User: Here is the target, a DUF2969 family protein from Pediococcus: MSRKQKSIQIEIEENKLGERTINQVLINQRIVGTVEQADKKTFVAVVNKNEMREKSFDEAVEWIISEYNLHQK
And here is the starting nanobody: EVQLVESGGGLVQAGGSLRLSCAASGFTNSRRINYWYRQAPGKEREWVAAIFNPDFTRYADSVKGRFTISRDNSKNTVYLQMNSLKPEDTAVYYCNVLDFLLRGEIESYWGQGTQVTVSS

The two are predicted to dock like this:
Amino acid sequence: MSRKQKSIQIEIEENKLGERTINQVLINQRIVGTVEQADKKTFVAVVNKNEMREKSFDEAVEWIISEYNLHQK
Amino acid sequence: EVQLVESGGGLVQAGGSLRLSCAASGFTNSRRINYWYRQAPGKEREWVAAIFNPDFTRYADSVKGRFTISRDNSKNTVYLQMNSLKPEDTAVYYCNVLDFLLRGEIESYWGQGTQVTVSS
């Protein structure tokens, strides 16, 4: 028998800073990480001081969600 | 209804091995992150391992090199192979799954736990 915990809401907001496009990942209306495309097949995800390179945007966001979940107090 | 069922726990001598399984069903979203946590008597629950797409894995420092998380998507089952077990690995081990959409709700599910006891 599995137990469900409270729901958390994910939003993604694109911001353009000059030539750069930075996607902000929000959980419950707070920015928790960012994703920027470094090249055609590389997405850089950042949570606090931690960085992860992923092959797709979706996987980069997924890593951010995992990092947020693991460091939640 | 989402169901998570852990199995594979037991009593083992130090230096031994166990493989835990977490069989899962009933998810409604397309993305999942799978975790193992453990809780020893009198201690807070602690994270042990994670597996996420495309098959990246992460481990707590205390288990690196000894434990391996894996999954078989055809069976909707996540495993924790535990090698070189130590008495300090004694705990109830819990399967945890985040089930979500990238622009939507994250739902977190926990299994009932399986006991691992490592004797010296």
Where do they meet?

Model: With each chain numbered sequentially, the binder's CDR1 and CDR2 lie against a target helix that runs from acidic D58, E59 and E62 to S66, N69 and L70. CDR3 reaches across that helix and pairs backbone to backbone with target Q5, I8 and I10. All structures and binding effects here are computed rather than measured, and may be mistaken.

User: Explain what S108N does to binding in the first round.

Model: It leaves predicted binding essentially unchanged. This CDR3 position hydrogen-bonds to target Q5 through its backbone, which asparagine does just as serine does. The starting design remains the parent sequence.

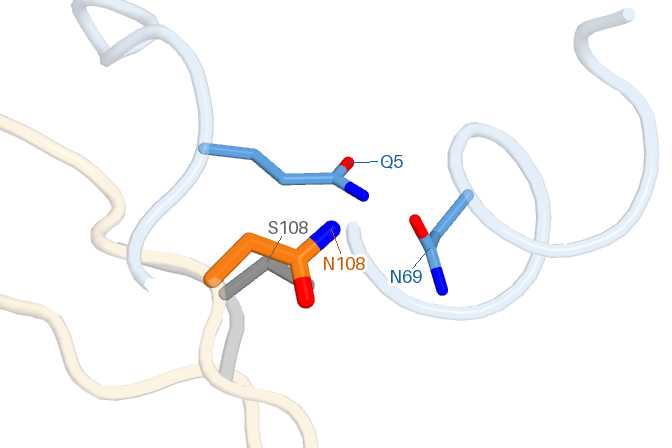
S108N near target Q5 and N69, with the old side chain gray, the new one orange and target residues blue. In every panel, a dashed line is a polar contact in that particular model; some don't hold up in repeat predictions, and the text doesn't count them.

User: What is the expected binding outcome of R58K?

Model: Probably unchanged binding. Lysine keeps the positive charge and the salt bridge from CDR2 to target E67. Binder F56 loses contact with target M52, at no evident cost. The replacement is not kept.

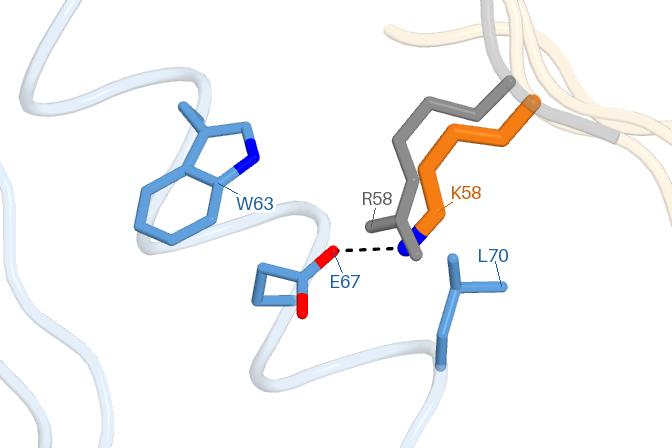
R58K beside target W63, E67 and L70.

User: Does P54I/L98A/L101F make this a better binder?

Model: No, it is predicted to be worse. In the parent sequence, P54 rests on target E59, L98 lies against target N69, and L101 only grazes target I10. The variant cannot be placed reliably, so its contacts are unknown. Losing proline's rigidity or leucine's bulk could matter, but no single replacement can be blamed.

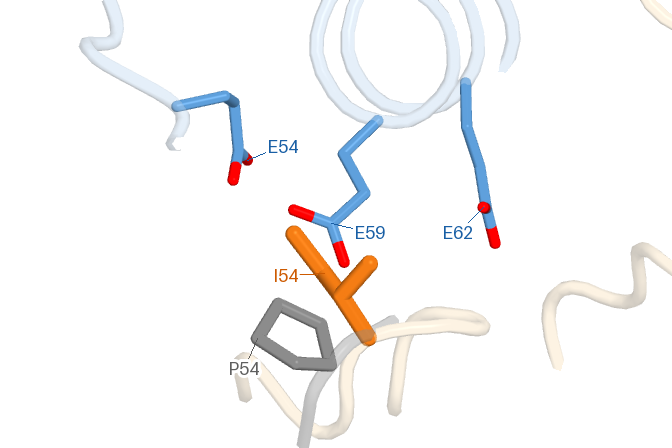
P54I near target E54, E59 and E62, with the variant laid onto the earlier design's pose.

User: Explain the effect of Y35W/F100R/L102M.

Model: It impairs predicted binding, and the variant's placement is uncertain. Binder Y35 normally hydrogen-bonds to target S66 and N69, using a hydroxyl that tryptophan lacks. Binder F100 covers target E62 and I65, while L102 covers D58 and V61. Arginine may suit that partly greasy surface poorly, though the three effects cannot be separated.

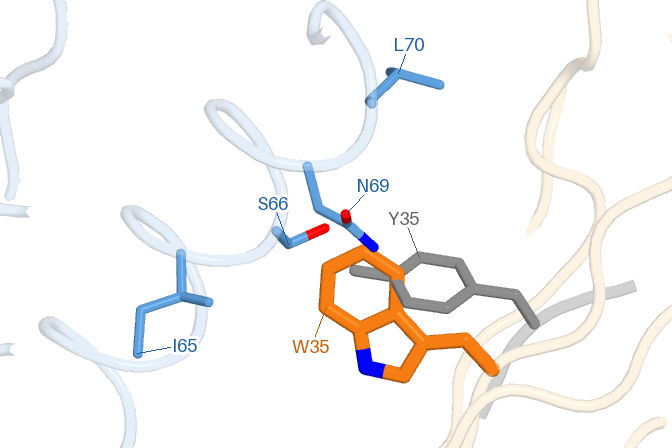
Y35W beside target I65, S66, N69 and L70.

User: What should we expect from S108D?

Model: Probably diminished binding, so the parent sequence stands. Serine's backbone bond to target Q5 should also be possible for aspartate, yet no dependable bound structure emerges. The contacts therefore leave this loss unexplained.

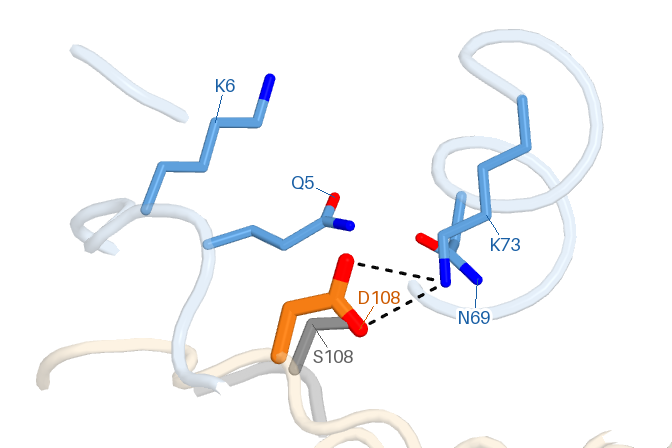
S108D with target Q5, K6, N69 and K73.

User: Does L101D give a better binder?

Model: Yes, by prediction it does, and the variant becomes the parent sequence. Both leucine and aspartate barely reach target I10, so the contacts do not account for the gain. A polar side chain may simply suit an exposed spot in CDR3.

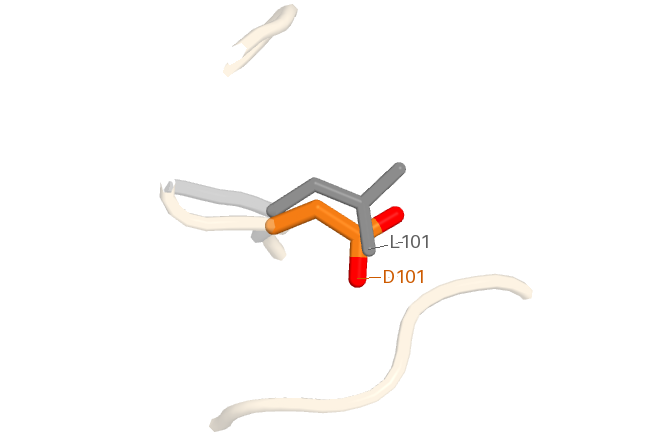
L101D, with no target residue close enough to be drawn.

User: Explain what Y35R/L102G/Y109N does.

Model: It greatly impairs predicted binding, leaving no trustworthy pose. The replacements remove the binder's tyrosine against target S66, N69 and L70, its leucine against D58 and V61, and its tyrosine against K4. Glycine also makes a loop more flexible. Any of these could contribute, and none is kept.

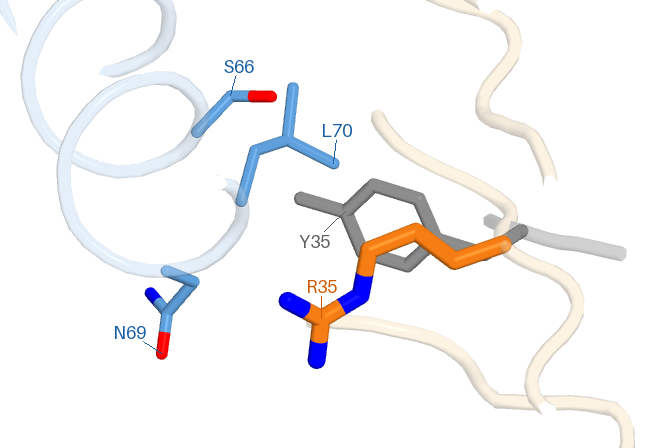
Y35R facing target S66, N69 and L70.

User: What is the expected outcome of Y109F?

Model: Probably unchanged binding. Either ring lies against target K4, which suggests that the hydroxyl at this CDR3 position adds little. The parent sequence keeps its tyrosine.

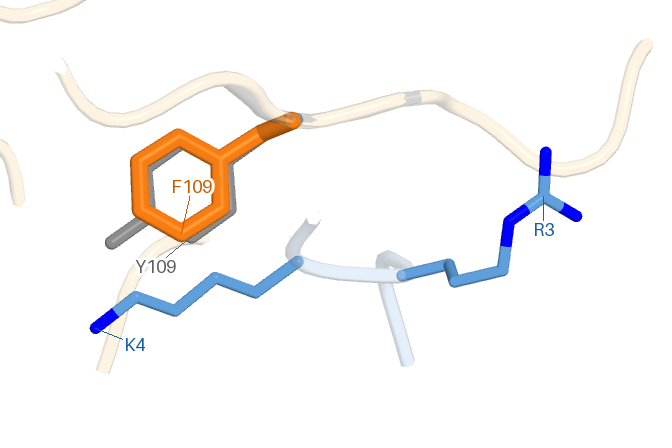
Y109F next to target R3 and K4.

User: Does F100W improve the binder?

Model: No, it is predicted to be about the same, and is not adopted. Phenylalanine touches target I10, E62 and I65. Tryptophan gives up I10, reaches D58 and V61, and adds a hydrogen bond to E62. Binder L102 trades target D58 for I12 and F57, while binder I106 gains target I27. There seems to be room for a larger ring, but the extra contacts bring no clear benefit.

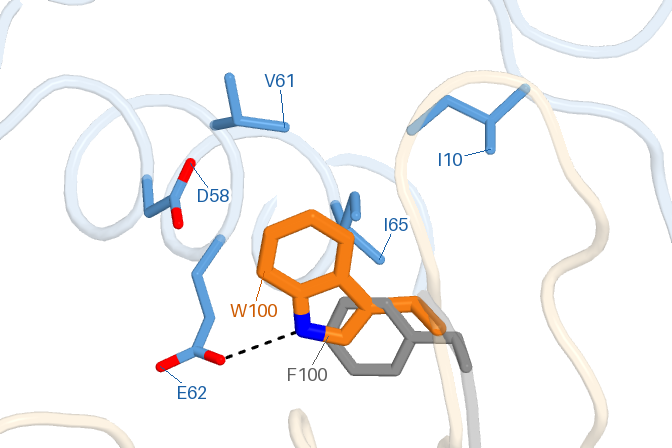
F100W among target I10, D58, V61, E62 and I65.

User: Explain how Y35N/F100L/Y109K affects binding.

Model: It sharply impairs predicted binding, and where the variant sits is unclear. The binder loses three aromatic rings at once: Y35 and F100 from the target helix, and Y109 from target K4, where a lysine could meet its own charge. Every variant replacing Y35 has fared worse in the predictions, but always with other replacements present.

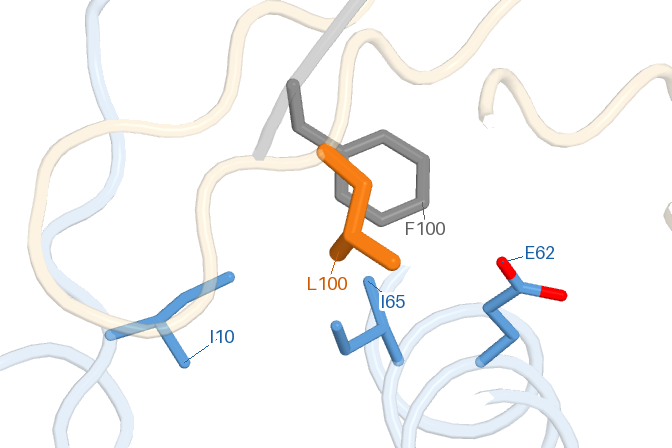
F100L beside target I10, E62 and I65.

User: What outcome is expected for F52L?

Model: Probably improved binding, and it joins L101D in the parent sequence. In CDR2, phenylalanine lies against target E62 and W63, whereas leucine sits against W63 and S66. Binder I33 loses target I65, and binder F56 loses target E54. Since contacts drop overall, the smaller side chain may simply fit the helix more comfortably.

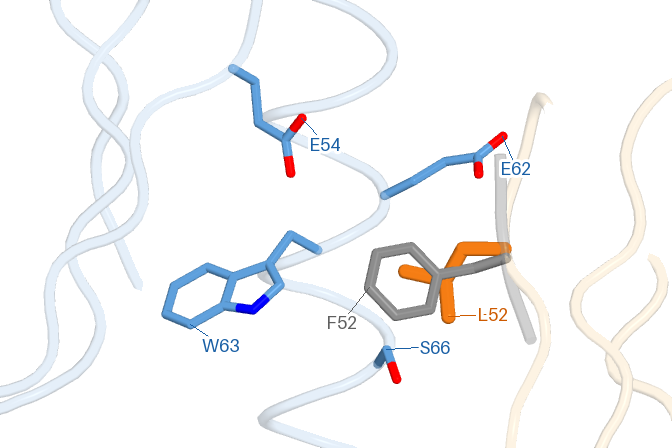
F52L with target E54, E62, W63 and S66.

User: Does S108A make it a better binder?

Model: No, predicted binding is much the same. Alanine preserves the backbone bond to target Q5 and also nestles against that residue. As in the asparagine round, serine's hydroxyl looks dispensable. The parent sequence stays as it is.

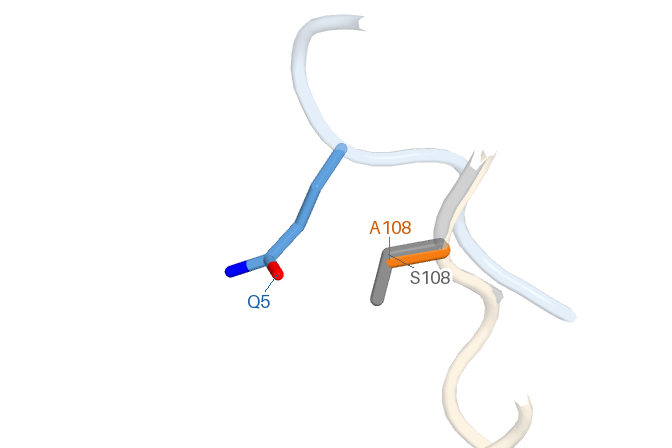
S108A next to target Q5.

User: Explain the effect of N96S.

Model: It leaves predicted binding about where it was. Binder N96, at the base of CDR3, only brushes target N69, and the shorter serine makes no lasting contact. There is apparently little to lose here, and N96 stays.

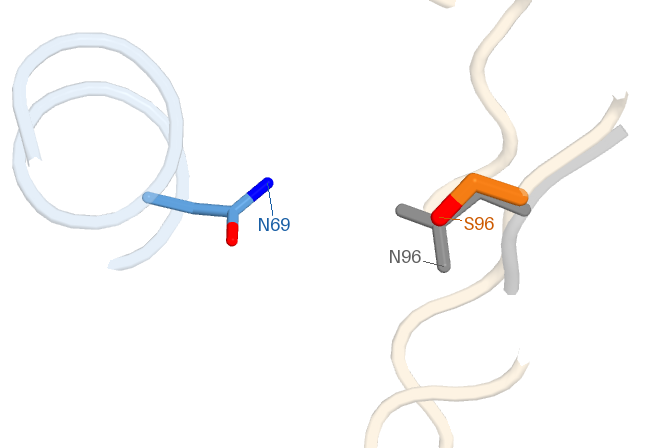
N96S near target N69.

User: What is the expected binding outcome of P54E?

Model: Probably diminished binding, so it is dropped. Proline rests on target E59, but glutamate finds no stable partner. Neighboring binder N53 loses its backbone bond and packing with target E62, and distant W110 loses a hydrogen bond to target Q5. Proline may hold CDR2 in shape, and an acid is likely unwelcome beside this acidic patch.

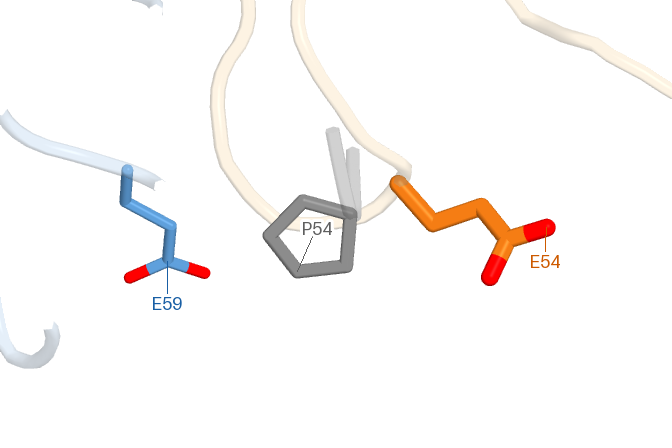
P54E beside target E59.

User: Does F100Y/L102I/S108D make a better binder?

Model: Yes, the prediction improves, and all three enter the parent sequence. Binder Y100 keeps phenylalanine's contacts with target I10, E62 and I65 and adds a hydrogen bond to E62. I102 covers target D58 and V61 as leucine did. D108 exchanges the backbone bond to target Q5 for a salt bridge with target K73. Binder N96 and W110 also engage K73, W110 loses its bond to Q5, and binder I33 regains target I65.

The contacts around K73 may help, but credit belongs to the set. S108D alone was predicted to hurt an earlier parent sequence, so its effect may depend on the rest of the binder.

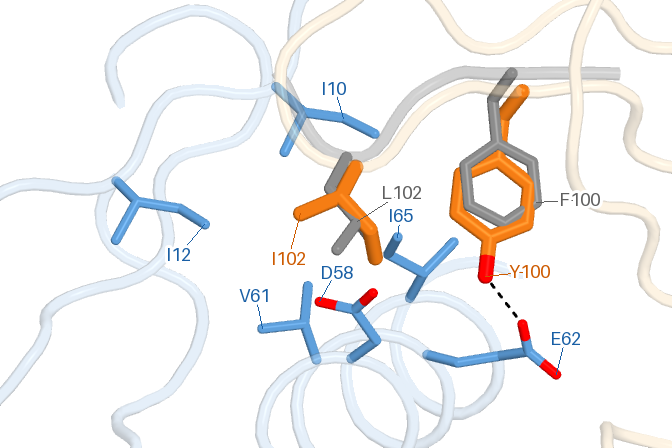
L102I and F100Y among target I10, I12, D58, V61, E62 and I65.

User: Explain what P54D/I102V/G104S does to binding.

Model: It severely impairs predicted binding. Binder D54 sits close to the like charges of target E54, E59 and E62. V102 still touches target D58 and V61, but S104 loses the backbone bond that glycine made with target I10. Binder R31 also loses its salt bridge to target D58, and binder N53 loses packing and a hydrogen bond with target E62.

New hydrogen bonds from binder V2, Y35 and N96 to target S2, S66 and N69, respectively, do not compensate. Repulsion would fit the P54E result, though disturbed strand pairing could matter too.

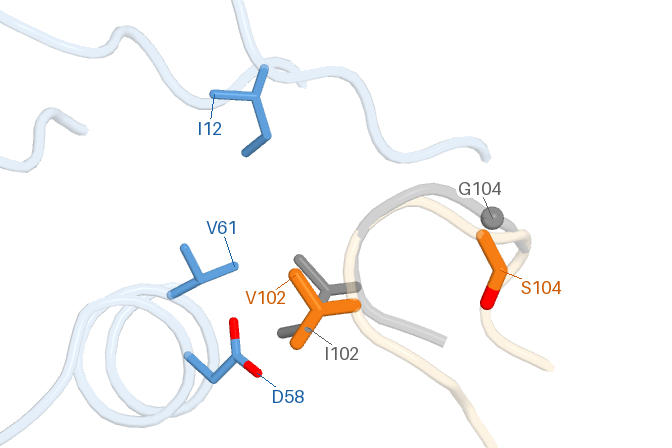
I102V and G104S near target I12, D58 and V61.

User: Which design comes out best overall?

Model: The one carrying F52L/F100Y/L101D/L102I/S108D. It is predicted to bind far better than the start, with moderate confidence in the modelled interface.
Its sequence is: EVQLVESGGGLVQAGGSLRLSCAASGFTNSRRINYWYRQAPGKEREWVAAILNPDFTRYADSVKGRFTISRDNSKNTVYLQMNSLKPEDTAVYYCNVLDYDIRGEIEDYWGQGTQVTVSS

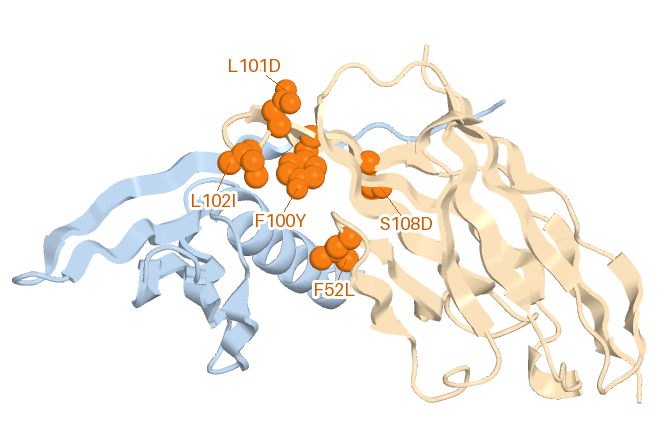
The final complex, with the target pale blue, the binder pale orange and side chains that differ from the start as orange spheres.

User: So what does this target want from a binder?

Model: The predictions favor positive and hydrogen-bonding groups along the acidic helix. Binder R31 pairs with target D58 and E62, binder N53 bonds to E62, and either arginine or lysine at binder position 58 meets target E67. Leucine is preferred to phenylalanine at binder position 52, against target W63, and proline is the best option tried at 54. Binder Y35 bonds to target S66 and N69, though it is never tested alone.

In CDR3, the predictions favor an aromatic ring at 100 over target E62 and I65, a branched hydrophobic residue at 102 against target V61, and aspartate at exposed 101. Binder G104 and I106 supply backbone pairing with target I10 and I8. Binder D108 can reach target K73, but is favored only alongside Y100 and I102.

The predictions argue against acids at binder position 54, next to the target's acidic cluster. More tentatively, since the evidence comes from combined replacements, avoid replacing Y35, removing the ring at 100, stripping the side chain from 102 or disturbing the backbone pairing at G104.